# Reading a nanobody interface, mutant by mutant

Target, S-adenosylmethionine decarboxylase proenzyme from candidate-phyla bacteria (possibly one domain): MREQALGRHLIVEVFDADPSLLNDAQALEQLLLDAARAAHATVIQSVFHQFSPYGVSGVVVIAESHLAIHTWPEYGYAAIDIFTCGPKMDLDAAIEVIRAGLGGRIFQIEIRRGQGVQSFQCAVGA

Starting binder, a nanobody (VHH): QVQLQESGGGLVQAGGSLRLSCAASGNTSGLRLMGWYRQAPGKEREFVAAIPLSGRAFYADSVKGRFTISRDNAKNTVYLQMNSLKPEDTAVYYCASIPRRYWGQGTQVTVSS

Modelled complex:
């Protein structure tokens, strides 16, 4: 018996990635755009910021929610999250594009968001 | 530095096929994810397909089922087999590394009615 959730939220950690890639906002923007398209998401817009002396933060807004990243090039590490509210997205494809592009080792956890919202209302009064 | 060189473009009738090649040379050790993009006159360059070292390919919706990307890692070469070509596939096709964005010079594909 599977309960519906409002969304699926992948928390992704990338270790031992190439520091020069992690410090390149333009490259990371294109990588996350490609990941979104490979996952069959509908891209709305993206905003990426290059920090000085190191690091990038960015978000790709999709019709299904978003992909976001923050990097620590000095540690070879990136934190990524992918949120989707629809069944359309192929999250495995998105992760594979990111993994292939950055290298390194990936650790991921999926969190179901909004689980119980309808159940909370239904649990009252029955 | 990396150099990418596309070949295989040309004029073809609708419904026909073409096979594009992209040869990489220079310091290719960092080329893990390779892709094809295309740009029609007056339009933005758009994603077509990508292939990592593992060989699991990814495609844009507009070409899925008609185009096949492949790679020969020993030759540092990526291919795009384009079948069932349509006039809207007419564009300059570019090979690129992802995410580093080394680009080839492009090869023209023209699909006539």
């Amino acid at each position: 018996m599977r309960e519906q959730a409002l969304g699926r939220h992948l928390i992704v950690e990338v270790f031992d990635a190439d520091p020069s890639l992690l410090n390149d906002a333009q490259a990371l923007e294109q990588l996350l755009l490609d990941a979104a398209r490979a996952a069959h998401a509908t891209v709305i817009q993206s905003v990426f910021h290059q920090f000085s002396p190191y690091g990038v933060s960015g978000v790709v807004v999709i019709a299904e929610s978003h992909l976001a990243i923050h990097t620590w090039p000095e540690y070879g590490y990136a934190a990524i999250d992918i949120f989707t509210c629809g069944p359309k997205m192929d999250l495995d494809a998105a992760i594979e594009v990111i993994r292939a592009g950055l290298g390194g080792r990936i650790f991921q956890i999926e969190i179901r968001r909004g689980q119980g919202v309808q159940s909370f209302q239904c649990a009252v009064g029955a | 530095q990396v150099q990418l060189q596309e070949s295989g473009g040309g004029l073809v009738q609708a419904g026909g096929s073409l096979r594009l090649s992209c040869a990489a040379s220079g310091n290719t050790s960092g080329l893990r994810l390779m892709g094809w993009y295309r740009q029609a006159p007056g339009k933005e360059r758009e994603f077509v397909a990508a292939i990592p070292l593992s060989g699991r390919a990814f495609y844009a919706d507009s070409v899925k089922g008609r185009f096949t990307i492949s790679r020969d890692n020993a030759k540092n070469t990526v291919y795009l087999q384009m079948n069932s070509l349509k006039p809207e596939d007419t564009a300059v096709y570019y090979c690129a590394s992802i995410p580093r964005r080394y680009w080839g010079q492009g090869t023209q594909v023209t699909v006539s009615s």

The target site is mostly helical, comprising S20, L21, A27, Q30, L31, D34, R37, A38, D92, A93, E96, V97, A100, G101 and L102, with D18, H40, D90 and G103 in loops. Numbering is sequential along each chain, without an antibody scheme. All structures and binding effects here are computed, not measured.

Every replacement is in the binder. Each mutant is built on and compared with the reference, the best design so far. Initially this is the starting nanobody, which has no reliably modelled pose.

## 1. F58L/R100D

Binder F58 (CDR2) and R100 (CDR3) have no assignable contacts. Would F58L/R100D be a gain or a loss for binding to the target?

Prediction: A loss.

Removing a ring and reversing a charge leaves the pose uncertain, so contacts cannot explain the decline. The reference stays.

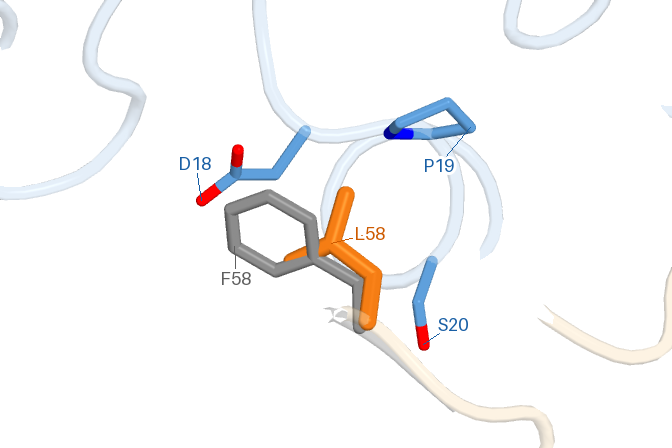
F58L near target D18, P19 and S20, with the old binder overlaid on the new pose (old side chain gray, new orange, target residues blue). Here and below, any dashes link polar atoms that lie close in one sampled model; the text follows the consensus of the predictions, so the two can differ.

## 2. R56M/R101M

Binder R56 (CDR2) and R101 (CDR3), neither with known partners, become uncharged. Does R56M/R101M compromise recognition of the target?

Prediction: Yes, recognition is compromised.

The methionine mutant is also unplaced, leaving the cause unknown. It is dropped.

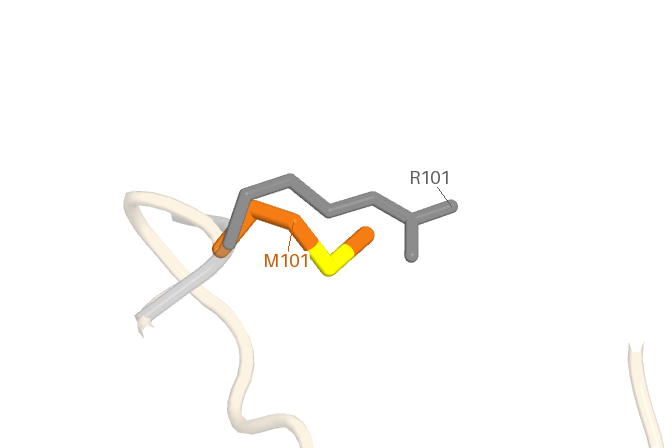
R101M, with the old binder overlaid on the new pose and no target residue near enough to draw.

## 3. L33W/F58L/P99K

Binder L33 (CDR1), F58 and P99 (CDR3) lack defined contacts. State whether L33W/F58L/P99K is favourable or unfavourable for binding.

Prediction: Unfavourable.

Bulk, charge and backbone freedom change together, and no dependable interface emerges to interpret. The reference is unchanged.

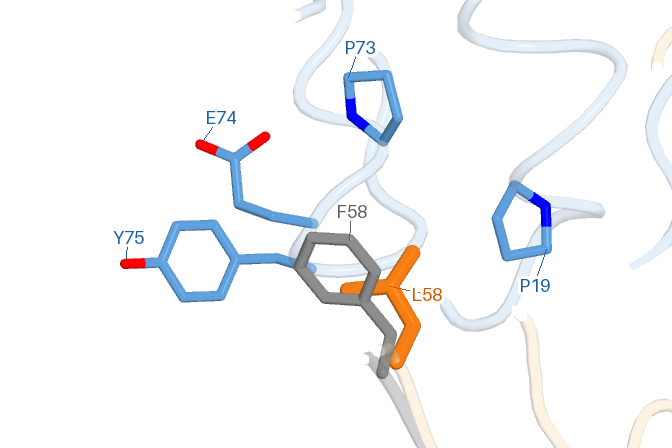
F58L near target P19, P73, E74 and Y75, with the old binder overlaid on the new pose.

## 4. R32G/Y59L

Binder R32 (CDR1) and Y59 (CDR2) likewise have no established partners. Would R32G/Y59L be a gain or a loss for binding?

Prediction: A loss.

Both side chains lose their hydrogen-bonding groups, but without a pose their role is unclear. Neither replacement is kept.

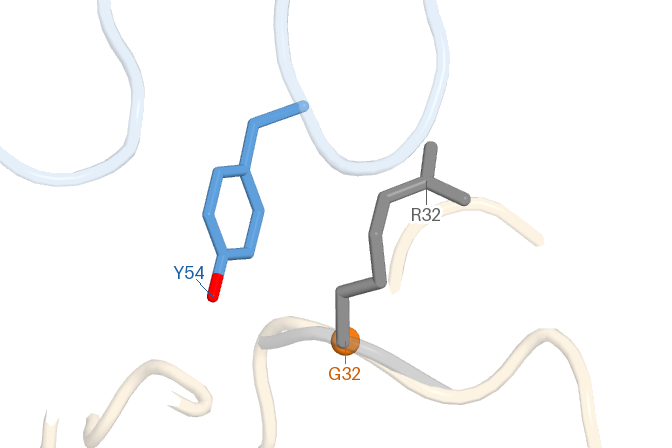
R32G near target Y54, with the old binder overlaid on the new pose.

## 5. G30N/P52I

Binder G30 (CDR1) and P52 (CDR2), with no contacts assigned, both shape the loop backbone. Does G30N/P52I compromise recognition?

Prediction: No, recognition improves.

A pose emerges in which binder I52 rests against target A100, while binder N30 makes no lasting contact. Isoleucine plausibly suits alanine's small nonpolar surface, though either replacement could act through loop shape. This mutant becomes the reference.

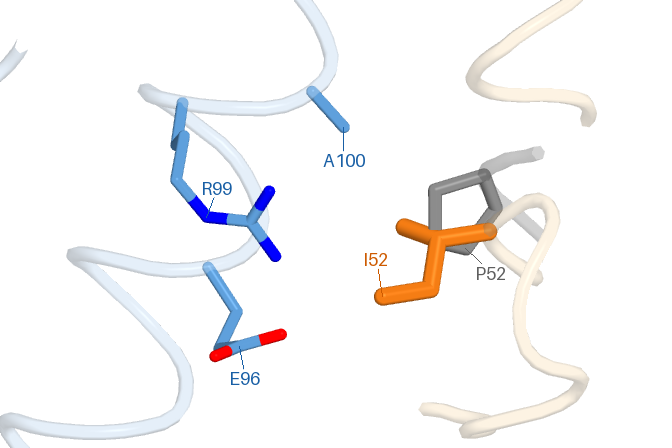
P52I beside target E96, R99 and A100.

## 6. Y59D/R101Y

Binder Y59 grazes target R37 and H40, and binder R101 lies against target Q26. State whether Y59D/R101Y is favourable or unfavourable for binding.

Prediction: Strongly favourable.

Binder Y101 packs against target Q30, L31 and D34, hydrogen bonding to D34 and to the backbone of Q30 and L31. Binder D59 still only brushes target R37 and H40, though its negative charge may suit that arginine. Either replacement could drive the gain, and both enter the reference.

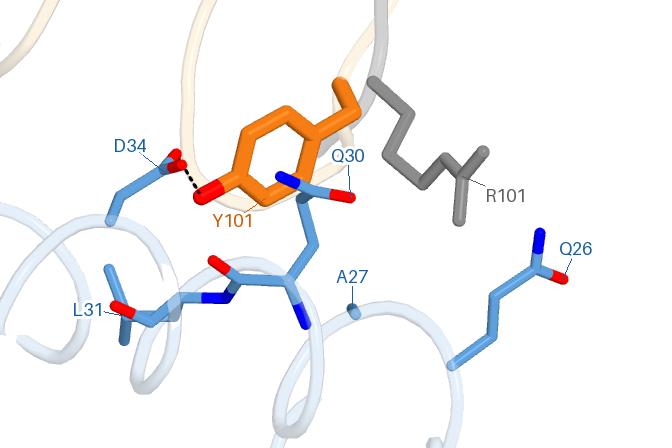
R101Y beside target Q26, A27, Q30, L31 and D34.

## 7. F58R/Y101F

Binder F58 covers target A38, A93, E96 and V97, while binder Y101 engages target Q30, L31 and D34. Would F58R/Y101F be a gain or a loss for binding?

Prediction: A large loss.

The pose becomes unreliable. Arginine probably fits poorly on a largely nonpolar patch, although the missing tyrosine hydroxyl cannot be ruled out as a cause. The reference stays.

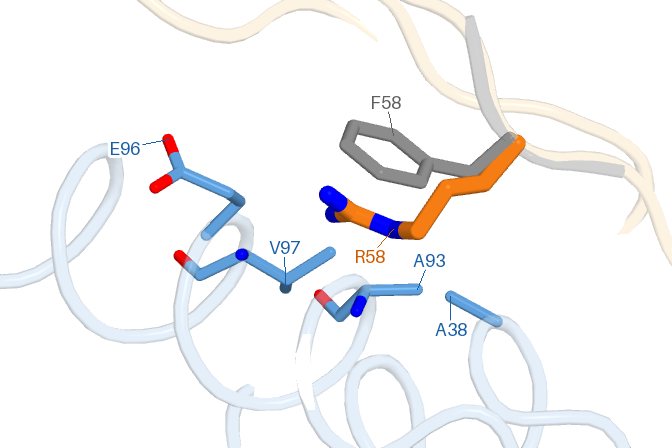
F58R overlaid on the reference pose, near target A38, A93, E96 and V97.

## 8. N30D/L53R/Y101G

Binder N30 and L53 (CDR2) make no persistent contacts, whereas binder Y101 packs and hydrogen bonds at target Q30, L31 and D34. Does N30D/L53R/Y101G compromise recognition?

Prediction: No, recognition improves.

None of the new residues touches the target consistently. Instead, binder I98 gains packing against target Q30 and L31, and binder P99 against target A27. Glycine may give CDR3 room to settle onto this helix, showing how a well-connected side chain can be dispensable. Its effect is not isolated, and all three replacements join the reference.

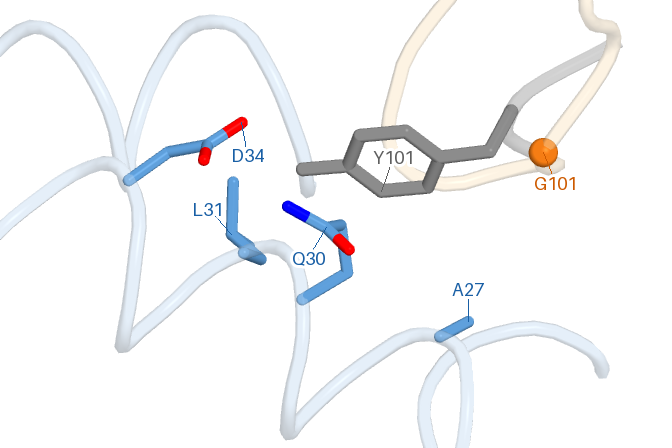
Y101G beside target A27, Q30, L31 and D34.

## 9. L33R/R56N/F58Y

Binder L33 skims target L31, V97, A100 and G101. Binder R56 forms a salt bridge with target D92, and binder F58 covers its mostly nonpolar patch. State whether L33R/R56N/F58Y is favourable or unfavourable for binding.

Prediction: Strongly unfavourable.

No trustworthy pose remains. Asparagine cannot form the salt bridge, while the other replacements bring polar groups toward nonpolar surfaces. Any could be responsible, and none is kept.

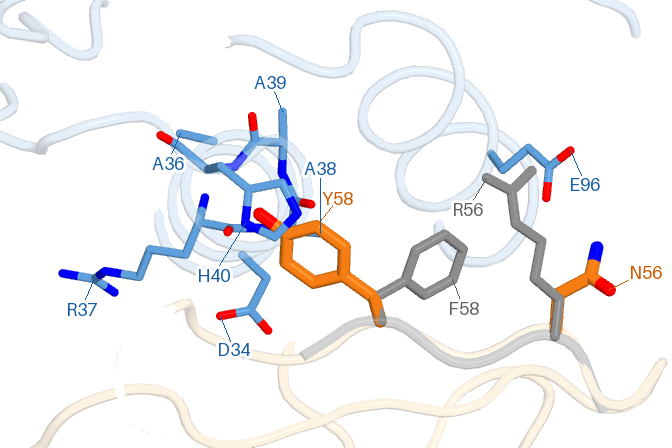
F58Y and R56N overlaid on the reference pose, near target D34, R37, A38, H40 and E96.

## 10. L33F/P99L

Binder L33 touches the target only lightly, while binder P99 nestles against target L21, A27 and G101. Would L33F/P99L be a gain or a loss for binding?

Prediction: A large loss.

The mutant cannot be placed with confidence, although both residues remain nonpolar. Extra bulk may crowd the interface, or CDR3 may need proline's rigidity. The reference stands.

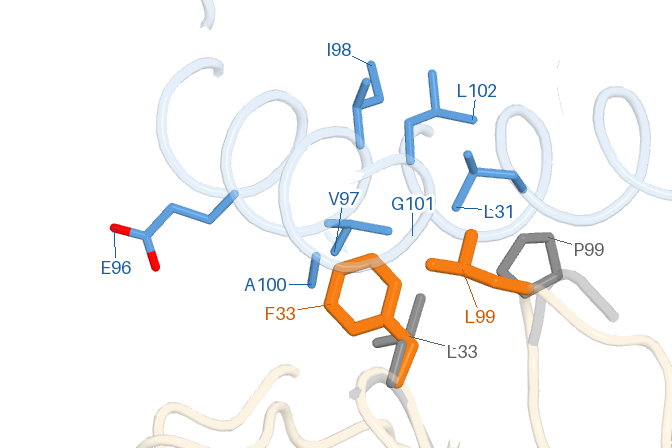
P99L and L33F overlaid on the reference pose, near target L31, V97, A100, G101 and L102.

## 11. I52T/F58Y/R100T

Binder I52 meets target A100, and binder F58 lies across target A38, A93, E96 and V97. Binder R100 forms a salt bridge with target D18, hydrogen bonds to S20 and packs against L21. Does I52T/F58Y/R100T compromise recognition?

Prediction: Yes, severely.

The pose is no longer secure. Threonine lacks arginine's reach and charge, and the other replacements add hydroxyls to nonpolar contacts, so several causes are plausible. The mutant is discarded.

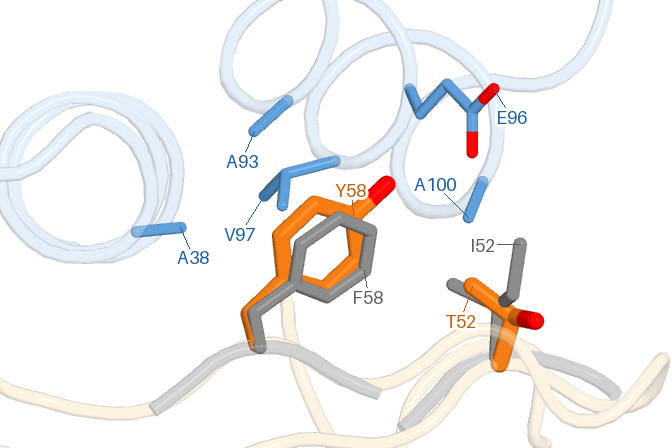
F58Y and I52T overlaid on the reference pose, near target A38, A93, E96, V97 and A100.

## 12. L33D/R56N

Binder L33 borders nonpolar target residues, including L31 and V97, and binder R56 pairs with target D92. State whether L33D/R56N is favourable or unfavourable for binding.

Prediction: Strongly unfavourable.

No dependable pose is found. Aspartate is costly to shield from water, and asparagine gives up the charge pairing; both may contribute. The reference is retained.

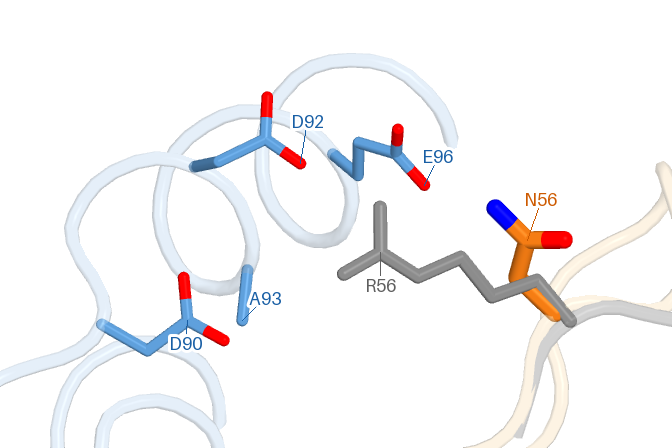
R56N overlaid on the reference pose, near target D90, D92, A93 and E96.

## 13. R32A/F58L

Binder R32 hydrogen bonds to the backbone of target A100 and G101. Binder F58 spans target A38, A93, E96 and V97. Would R32A/F58L be a gain or a loss for binding?

Prediction: A large loss.

The placement turns uncertain. Alanine has no side-chain donor, and leucine probably covers less of the patch than a flat ring does. Neither is carried forward.

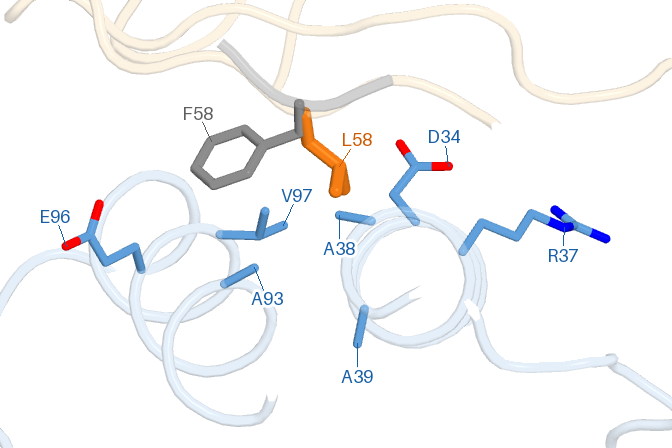
F58L overlaid on the reference pose, near target R37, A38, A93, E96 and V97.

## 14. L33F/I52L/R100I

Binder L33 grazes target A100 and its neighbours, binder I52 packs against that alanine, and binder R100 engages target D18, S20 and L21. Does L33F/I52L/R100I compromise recognition?

Prediction: Yes, severely.

Confidence in the pose is lost. Isoleucine cannot supply arginine's polar interactions, and the reshaped side chains near target A100 may also fit poorly. The reference stays.

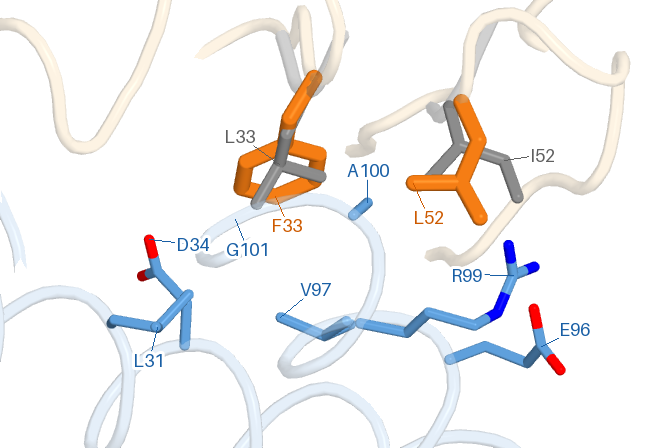
L33F and I52L near target L31, E96, V97, A100 and G101.

## 15. I52A/R100Y

Binder I52 contacts target A100, and binder R100 reaches target D18, S20 and L21. State whether I52A/R100Y is favourable or unfavourable for binding.

Prediction: Strongly unfavourable.

The mutant has no settled pose. Tyrosine can pack and hydrogen bond but offers target D18 no positive charge, while alanine may leave a gap at position 52. Both replacements are dropped.

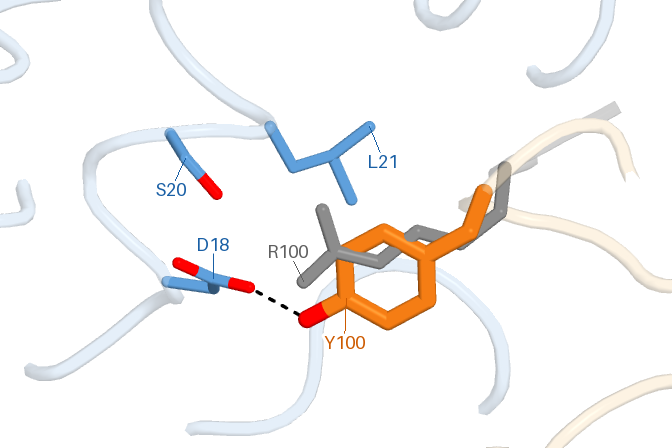
R100Y beside target D18, S20 and L21.

## 16. I52P/D59Y

Binder I52 sits against target A100, and binder D59 just brushes target H40. Would restoring the starting residues with I52P/D59Y be a gain or a loss for binding?

Prediction: A large loss.

A pose persists: binder P52 still meets target A100, and binder Y59 skims target R37, A38 and H40. However, binder R32 loses its hydrogen bond to the target A100 backbone. A subtle shift or the lost negative charge may matter, but these contacts hardly explain so large a decline. The reference holds.

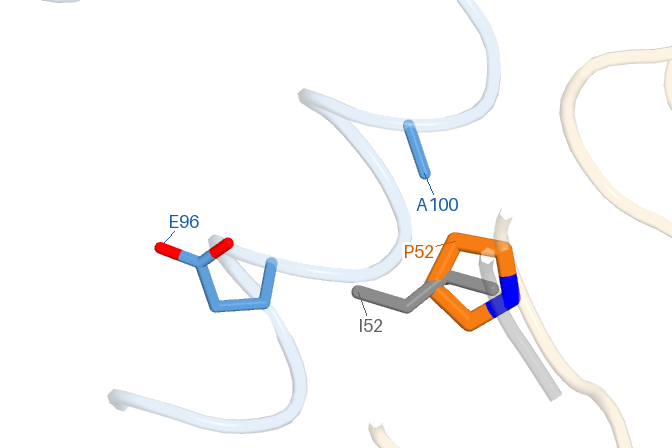
I52P beside target E96 and A100.

## 17. R32M/R56D

Binder R32 hydrogen bonds to the target backbone at A100 and G101, and binder R56 pairs with target D92. Does R32M/R56D compromise recognition?

Prediction: Yes, severely.

The interface is no longer reliably modelled. Methionine keeps much of arginine's length without its donors, and aspartate would likely repel target D92. The reference is unchanged.

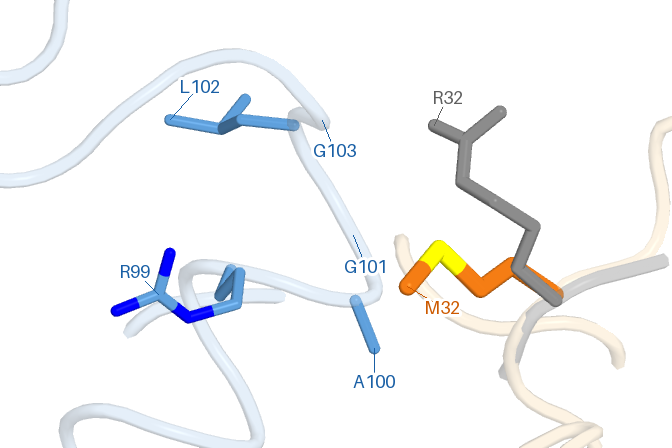
R32M overlaid on the reference pose, near target R99, A100, G101, L102 and G103.

## What the target wants from a binder

The best design is mutant 8, which carries G30D/P52I/L53R/Y59D/R101G relative to the start. It has a confidently modelled interface and is predicted to bind far better than the starting nanobody.

Final sequence: QVQLQESGGGLVQAGGSLRLSCAASGNTSDLRLMGWYRQAPGKEREFVAAIIRSGRAFDADSVKGRFTISRDNAKNTVYLQMNSLKPEDTAVYYCASIPRGYWGQGTQVTVSS

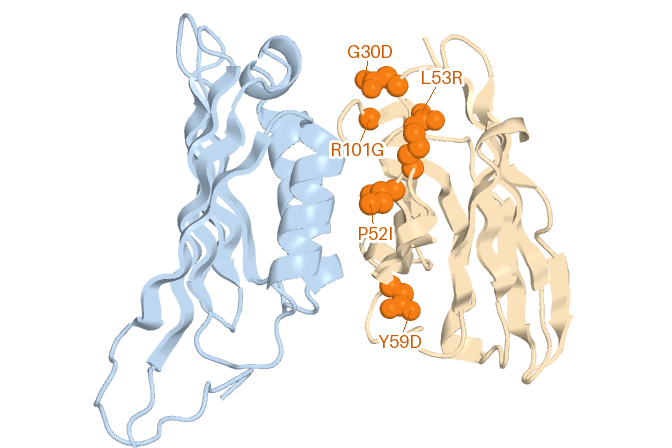
The final complex, with the target pale blue, the binder pale orange and side chains that differ from the start as orange spheres.

Every mutant combines replacements, so preferences at individual positions are inferences.

The predictions favour a nonpolar centre. Binder F58 lays an aromatic ring across target A38, A93, E96 and V97, and binder I52 meets target A100. In CDR3, binder I98 packs against target Q30 and L31, and compact P99 against target L21, A27 and G101.

Around this centre, they favour arginine's reach, charge and donors: binder R32 at the target A100 and G101 backbone, binder R56 at target D92, and binder R100 at target D18, S20 and L21. The framework contributes too, though it is never varied here. Binder Y37 and D61 hydrogen bond to target D34 and H40 respectively, and binder F47 packs against target R37 and A38.

The best design also keeps binder L33, D59 and G101 despite their sparse contacts. The predictions argue against bulk or charge at binder position 33, against replacing binder F58, I52 or P99 even with similar residues, and against giving up the arginines at binder positions 32, 56 and 100.